# Reading a nanobody interface on a bacterial response regulator receiver protein

The starting design was a nanobody (VHH) that sat against a strand and the neighboring helices of its target, a bacterial response regulator receiver protein.

Target sequence: MPRVLIIDDSAVERKIIAKVMTTLGYSILEANDGEEGEEKAKSAKPDIIVLDVVMPKKDGYQVCRNLKKMPETANIPVIMITSKNQESDKFWGLKQGAIAYIVKPFNEQDLVAAVTQAMA

Starting nanobody: EVQLVESGGGVVQPGGSLRLSCAASGFQFGIIQMYWYRQAAGIERELIASIFFGRPPKYVDSVKGRFTISRDNSENTMYLQMNSLRAEDTGLYYCAAKILNLETLELGLYWGQGTLVTVSS

The predicted pose of the binder on its target:
């Protein structure tokens, strides 16, 4: 059973994402902030990470960059899901190594489409 | 290349039936969210039916019970079975797919060229 790590400081948003990922057959790991997210990515080595950019302590761009620098986590695919919707924000997500970028608010089927197509 | 090609449109009397096809290539067909839209003269395109990965299809109220969306993954083809056709169903019918662009990492909506359905007595 594949595992997803959801890194988002909103419990409501994490629940919505977890529901979609469970339907896709993933077991769920969660983190409330970027530091917890990096730690769990290293310890649990999830098959995919869904990552919000706007978080306390450490933002998602920095989290993604850090994960891509470490050999044990560099190959874990990262999908960004965030309220940051400017073209520069999206381009910066690409530069950090994300494999998909989804702007909130999102519908559940758009998340399904992004995950299934990015992981295919 | 993403390519969507509609066919099966034509002239039909009210109460009749047509089956539209959308032949697809250039993407992984079975996992893509796909749609039928229609456009009557002088009106913006409207979504009428959606087919999803792992979820039941959805329809707008005006076609619910009369139209059925389906797909055949072995043929890379989506269908729209249209029954009990009415004059107001006249228009151009487009298939569309929501596809992740691997260069921009964003979902985009890709369209076919349309097939004309005319319902007239």
């Amino acid at each position: 059973m594949p595992r997803v790590l959801i890194i988002d400081d909103s419990a409501v948003e994490r629940k919505i994402i977890a529901k979609v990922m469970t339907t896709l057959g993933y077991s769920i790991l969660e983190a409330n902030d970027g530091e917890e997210g990096e730690e769990k990515a290293k310890s649990a080595k999830p098959d995919i990470i869904v990552l919000d950019v706007v978080m306390p302590k450490k933002d998602g761009y920095q989290v993604c960059r850090n994960l891509k620098k470490m050999p044990e986590t560099a190959n874990i695919p990262v999908i960004m899901i965030t309220s940051k919707n400017q073209e520069s924000d999206k381009f910066w997500g690409l530069k950090q190594g994300a494999i998909a970028y989804i702007v909130k608010p999102f519908n559940e089927q758009d998340l399904v489409a992004a995950v299934t197509q990015a992981m295919a | 290349e993403v390519q969507l090609v509609e066919s099966g449109g034509g002239v039909v009397q009210p109460g009749g039936s047509l089956r539209l096809s959308c032949a697809a290539s250039g993407f992984q067909f079975g996992i893509i969210q796909m749609y039928w839209y229609r456009q009557a003269a002088g009106i913006e395109r409207e979504l009428i039916a959606s087919i999803f990965f792992g979820r039941p299809p959805k329809y707008v109220d005006s076609v619910k019970g009369r139209f059925t969306i389906s797909r055949d993954n072995s043929e890379n083809t989506m269908y729209l079975q249209m029954n009990s056709l009415r004059a107001e169903d006249t228009g151009l019918y487009y298939c569309a797919a929501k596809i992740l662009n691997l260069e921009t990492l964003e979902l985009g909506l890709y369209w076919g060229q349309g097939t004309l359905v005319t319902v007239s007595s």

Numbering runs sequentially along each chain, without an antibody scheme. All structures and binding effects here were computed, not measured.

In CDR3, binder Leu105 lay against target Leu94, Ala98, Ile99 and Ala100, with a backbone-to-backbone hydrogen bond to target Tyr101. Binder Leu100 and Leu107 added packing, while binder Lys98 and Glu106 formed salt bridges with target Asp110 and Lys90, respectively. CDR1 and CDR2 rested along the target's C-terminal helix, between Gln109 and Gln117. Each mutant was made from, and compared with, the best design so far, called the reference.

## 1. I99V+L107Y

The modelled interface after I99V+L107Y was plausibly less stable. Binder Ile99 had grazed target Gln117, and binder Leu107 had rested on target Asp110 and Ala113. The mutant could not be placed reliably. Tyrosine may have been too bulky against the helix, but the two effects could not be separated. The start remained the reference.

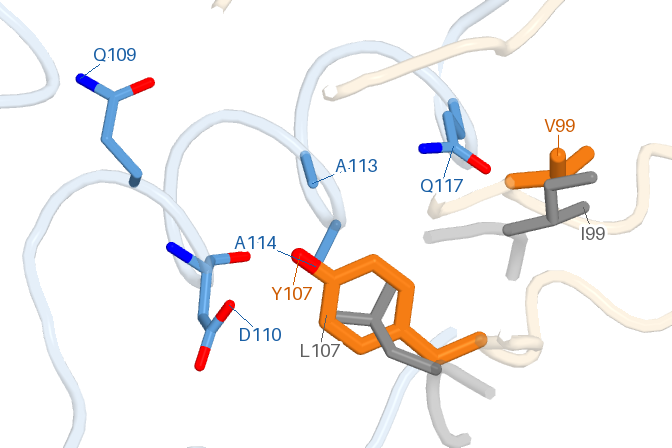
L107Y and I99V laid onto the reference pose, with old side chains gray, new ones orange, and target Gln109, Asp110, Ala113, Ala114 and Gln117 blue. Only one of the repeated predictions is pictured each time, with dashes for its possible hydrogen bonds; a bond that most other predictions lack is treated as absent in the text.

## 2. R55A+E103R+L105I

R55A+E103R+L105I was predicted to make the binder far stickier toward the target. Binder Ile105 kept leucine's contacts and backbone hydrogen bond and added packing on target Tyr101. Beta-branched residues favor extended backbones, which may suit pairing with a target strand.

In CDR2, Ala55 gave up arginine's glancing contacts with target Thr23, Glu108 and Gln109. Binder Arg103 only brushed target Leu94, as glutamate had. This comparison alone could not divide the credit, and all three mutations were carried forward.

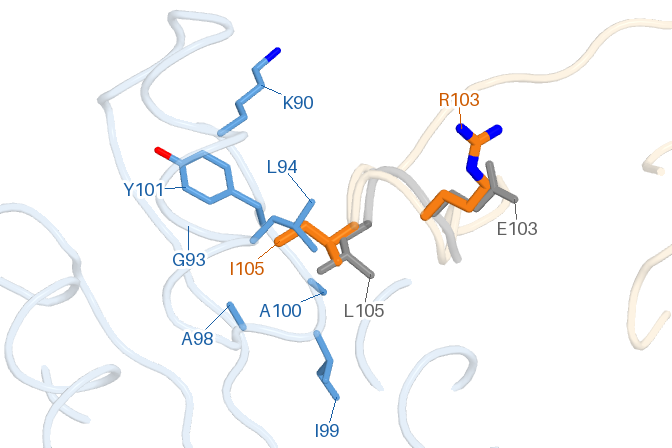
L105I and E103R with target Lys90, Leu94, Ala98, Ile99, Ala100 and Tyr101.

## 3. I31V+I99L+I105L

Introduced into the new reference, I31V+I99L+I105L severely impaired predicted binding. Binder Ile31 in CDR1 had leaned on target Gln117, which binder Ile99 touched lightly, and binder Ile105 had covered the patch from target Leu94 to Tyr101. Although every swap was conservative, no dependable pose emerged, and the set was dropped.

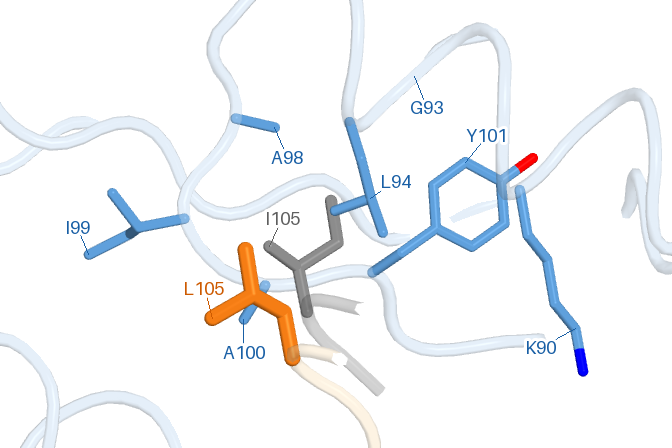
I105L with target Leu94, Ala98, Ile99, Ala100 and Tyr101.

## 4. F53M+L107V

The predicted affinity of F53M+L107V came out ahead of the reference. Binder Val107 still reached target Asp110 and Ala113 with a shorter side chain. In CDR2, Phe53 had rested on target Thr116, whereas flexible Met53 lightly touched target Thr23, Leu24 and Val112.

The neighbors shifted too. Binder Ile31 and Ile32 left target Gln117 and gained target Val112 and Ala113, respectively. Binder Phe52 gained target Glu108, and binder Gln33 lost a hydrogen bond to the backbone of target Gln109. The smaller side chains perhaps let the loops settle better on the helix. Both were kept.

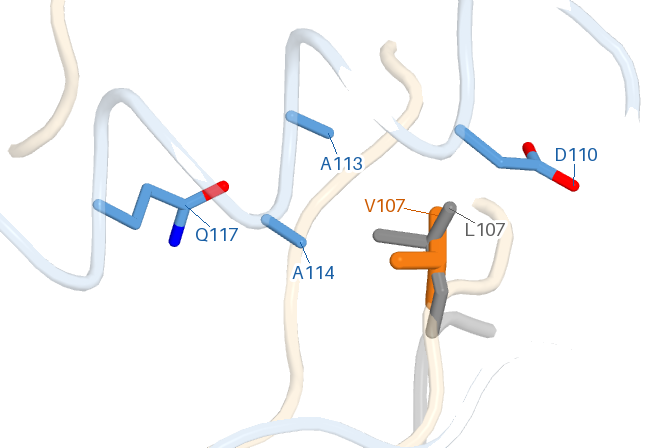
L107V with target Asp110, Ala113, Ala114 and Gln117.

## 5. F52R

The computed binding call for F52R was a large loss. Binder Phe52 in CDR2 had lain across target Glu108, Gln109 and Val112. Arginine might seem a natural partner for that glutamate, yet the mutant had no credible pose and was discarded. This surface probably suited a nonpolar ring better than a flexible charge.

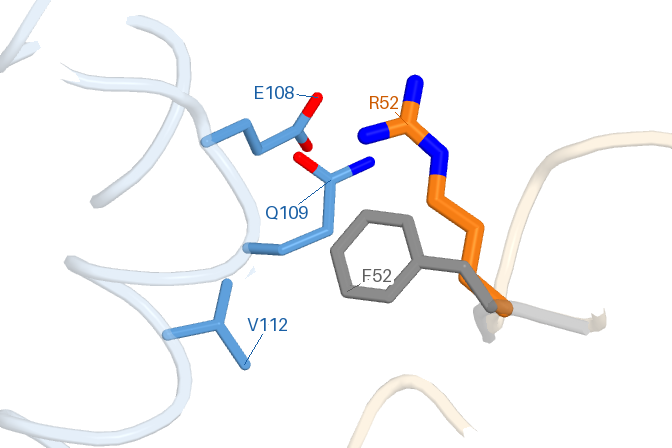
F52R laid onto the reference pose beside target Glu108, Gln109 and Val112.

## 6. I99N

The predicted effect of I99N on binding was strongly detrimental. Binder Ile99 had only skimmed target Gln117, so its contacts did not explain why the mutant lacked a reliable pose. Its hydrophobic side chain may have supported the shape of CDR3 in a way polar asparagine could not. Isoleucine stayed.

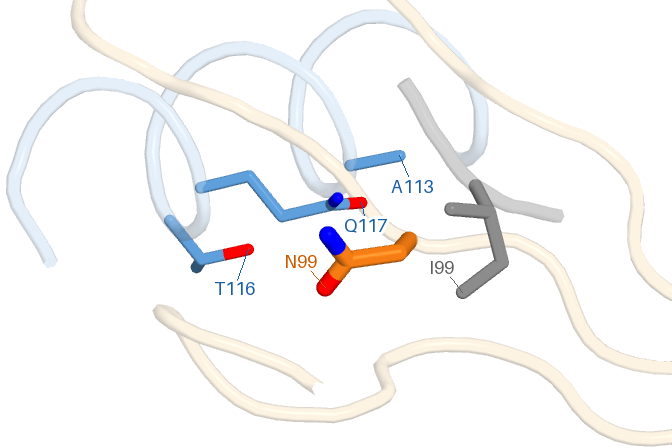
I99N laid onto the reference pose near target Ala113, Thr116 and Gln117.

## 7. I31M+F52Q+R103N

After I31M+F52Q+R103N, the modelled interface was plausibly much less stable. Binder Met31 met target Leu24 in place of Val112 and Thr116, and binder Gln52 retained only a faint touch on target Gln109. Binder Asn103 still brushed target Leu94. Binder Lys98 also lost its hydrogen bond to target Asn107 and its packing on Gln109. The changes together seemed to loosen the hold on the helix, and none was kept.

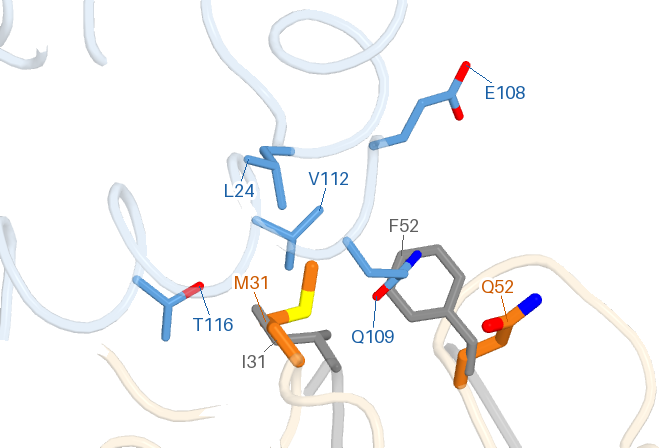
I31M and F52Q with target Leu24, Glu108, Gln109, Val112 and Thr116.

## 8. F52W+I99F+R103S

F52W+I99F+R103S left the binder far less sticky in the prediction. It enlarged the ring facing target Glu108, Gln109 and Val112 and altered two CDR3 residues that had hardly met the target. Crowding or a reshaped loop could explain the lack of a trustworthy pose. The reference stood.

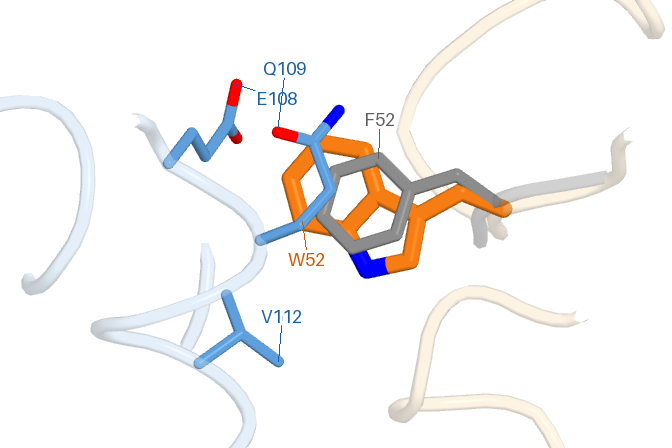
F52W laid onto the reference pose beside target Glu108, Gln109 and Val112.

## 9. L100V

When introduced into this binder, L100V improved predicted binding. Binder Val100 in CDR3 packed against target Ala100, Ala114 and Gln117 as leucine had, though without the backbone hydrogen bond to Gln117. Binder Met53 settled onto target Leu24, while binder Ile32 left target Ala113. The shorter side chain may have improved the overall seating, but the contacts gave no clear explanation. This mutant became the reference.

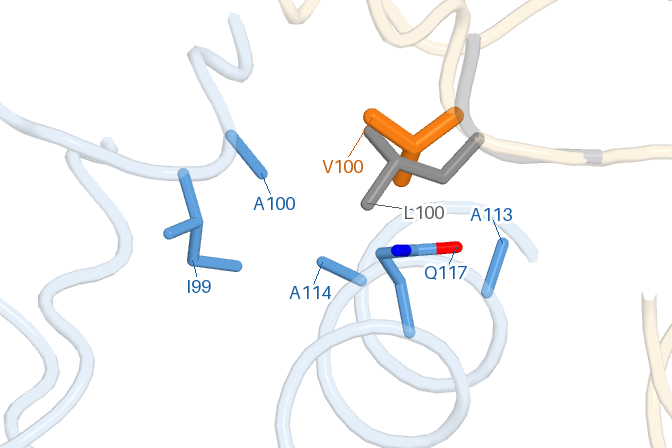
L100V with target Ile99, Ala100, Ala113, Ala114 and Gln117.

## 10. I105L

Set against the reference, I105L came out far behind in computed affinity. Binder Leu105 touched the same target residues as isoleucine (Leu94, Ala98, Ile99, Ala100 and Tyr101) and kept the backbone hydrogen bond, so contacts did not account for the gap. This single reversion suggested that isoleucine's shape or strand preference mattered, and isoleucine was retained.

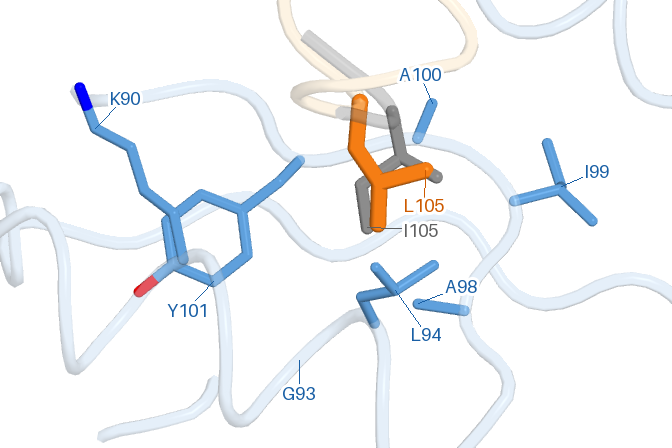
I105L beside target Gly93, Leu94, Ala98, Ile99, Ala100 and Tyr101.

## 11. F52Y+E106Q+V107Y

The prediction for F52Y+E106Q+V107Y was a heavy loss of binding. The mutations added a hydroxyl to the CDR2 ring, removed the charge that paired with target Lys90, and put a large ring where valine had met target Asp110 and Ala113. Any of these could have hurt, and no reliable pose was available to distinguish them. All were dropped.

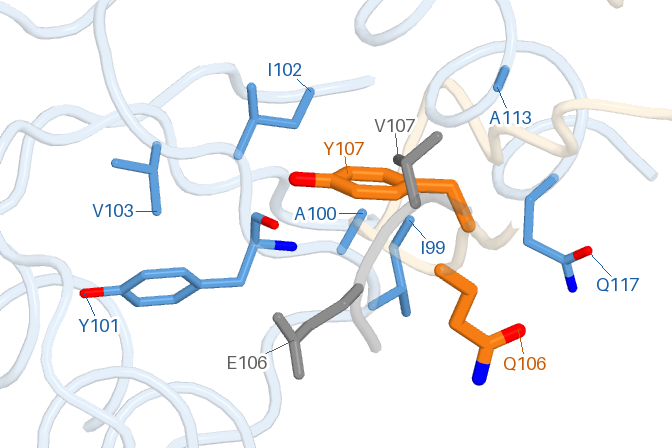
V107Y and E106Q laid onto the reference pose, with target Ile99 through Val103, Ala113 and Gln117.

## 12. I105L+V107L

The computed effect of I105L+V107L was very unfavorable. Both CDR3 positions returned to leucine, removing beta-branching beside target Tyr101 and target Ala113, and the binder's placement became uncertain. Since I105L had been costly alone, the share of V107L was unknown. Neither was kept.

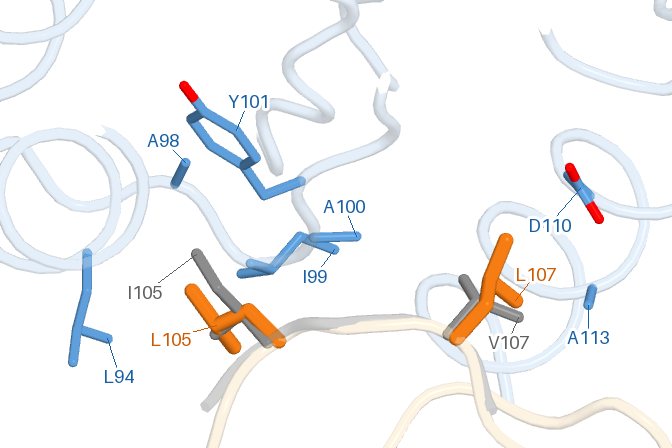
I105L and V107L with target Leu94, Ala98 through Tyr101, Asp110 and Ala113.

## 13. I32H+F52Q+I105M

With I32H+F52Q+I105M, the predicted interface was plausibly far less stable. Binder Ile32 had packed against target Thr116, and both it and binder Phe52 became more polar. Unbranched methionine replaced isoleucine beside the target strand. Packing may have suffered in all three loops, but no convincing pose showed how. The reference was unchanged.

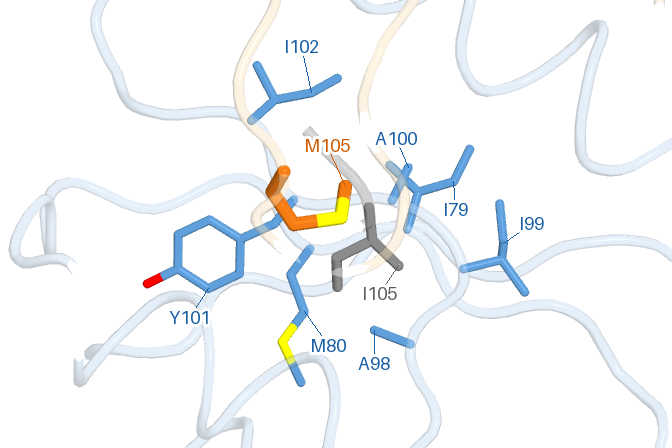
I105M laid onto the reference pose, with target Ile79, Met80 and Ala98 through Ile102.

## 14. V107Y

V107Y was predicted to render the binder much less sticky. Binder Val107 had fitted against target Asp110 and Ala113, whereas the mutant found no dependable placement and was set aside. Leucine and valine had both been accommodated here, while every tyrosine mutant fared worse, suggesting limited room against the helix.

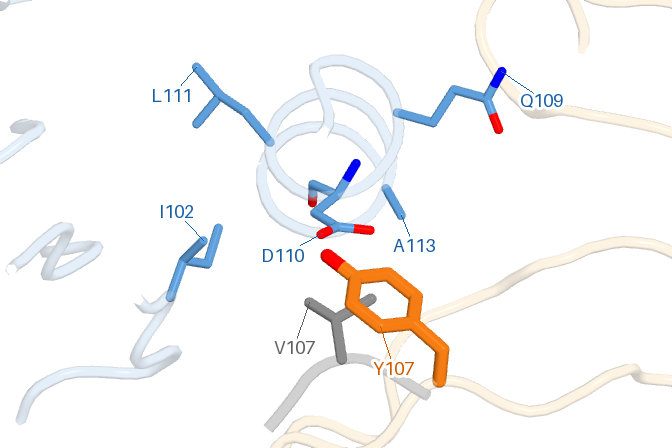
V107Y with target Ile102, Gln109, Asp110, Leu111 and Ala113.

## 15. R103P

Introducing R103P sharply impaired modelled binding. Binder Arg103 had only grazed target Leu94, too little to explain the absence of a reliable pose. Proline restricts the backbone and lacks an amide hydrogen, so it may have distorted CDR3. Arginine stayed.

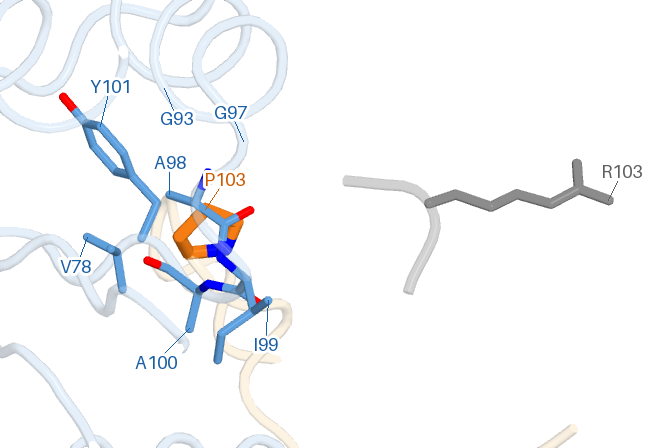
R103P laid onto the reference pose, with target Val78, Gly93 and Gly97 through Tyr101.

## 16. M53I

The expected affinity of M53I fell far behind the reference. Binder Met53 had nestled against target Thr23, Leu24 and Val112, but isoleucine merely brushed target Thr116. Binder Ile31, Ile32 and Phe52 also lost their packing on target Val112, Thr116 and Glu108, respectively. Methionine's reach and flexibility probably mattered beyond hydrophobicity alone, and it was retained.

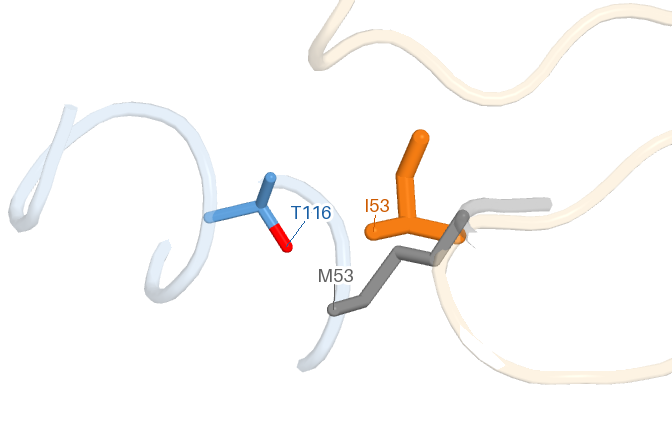
M53I beside target Thr116, with the old binder laid onto the new pose.

## 17. K98Y

The binding call for K98Y was a large predicted loss. Binder Lys98 in CDR3 had formed a salt bridge with target Asp110, hydrogen-bonded to target Asn107 and lain against target Gln109. Neutral tyrosine could not replace the charge pair, a likely reason no credible pose emerged. Lysine stayed.

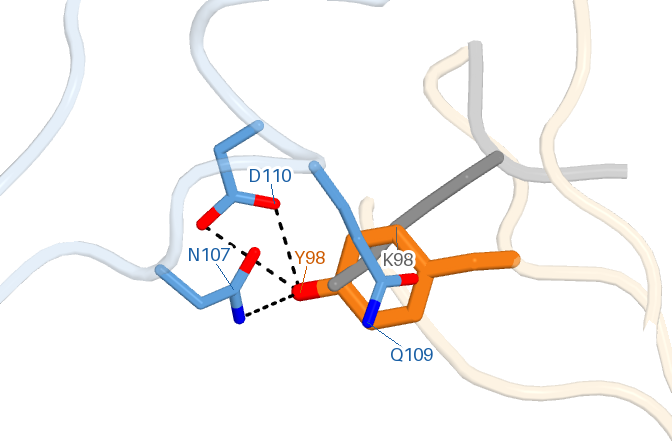
K98Y with target Asn107, Gln109 and Asp110.

## 18. V100L+I105T

The modelled effect of V100L+I105T on binding was highly detrimental. The mutant restored the less favored leucine near target Ala114 and Gln117, put a hydroxyl at the largely nonpolar patch around target Leu94 and Ala100, and could not be placed with confidence. Threonine is also beta-branched, so branching alone may not suffice, although its effect was not isolated. Neither mutation was kept.

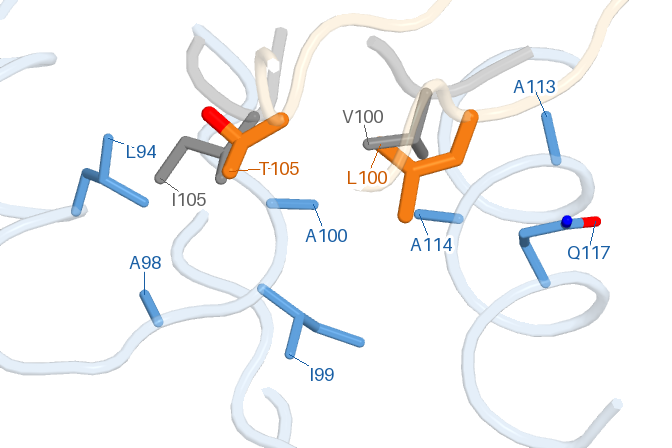
I105T and V100L with target Leu94, Ala98, Ile99, Ala100, Ala114 and Gln117.

## The overall best and what the predictions favored

Mutant 9 was the overall best, carrying F53M+R55A+L100V+E103R+L105I+L107V. Its predicted binding was far better than the start's, and its interface was modelled with confidence.

Final nanobody: EVQLVESGGGVVQPGGSLRLSCAASGFQFGIIQMYWYRQAAGIERELIASIFMGAPPKYVDSVKGRFTISRDNSENTMYLQMNSLRAEDTGLYYCAAKIVNLRTIEVGLYWGQGTLVTVSS

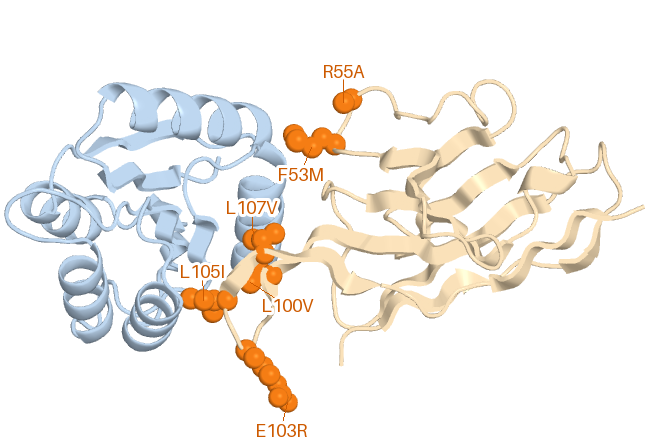
The whole final complex, with the target pale blue, the binder pale orange and side chains that differ from the start as orange spheres.

The predictions favored compact, beta-branched hydrophobic residues in CDR3: Ile105 along the target strand at Tyr101, with Val100 and Val107 against the alanine-rich face of the C-terminal helix. They also favored binder Lys98 opposite target Asp110. Binder Glu106 paired with target Lys90, though it was never changed alone.

In CDR2, they favored Phe52 across target Glu108, Gln109 and Val112, and a flexible Met53 reaching target Thr23 and Leu24. Binder Ile31 and Ile32 supplied further nonpolar packing on the helix.

On the binder, the predictions argued against arginine at 52, isoleucine at 53, tyrosine at 98 or 107, and even leucine at 105. They also disfavored asparagine at 99 and proline at 103, positions that hardly touched the target but may have held CDR3 in shape.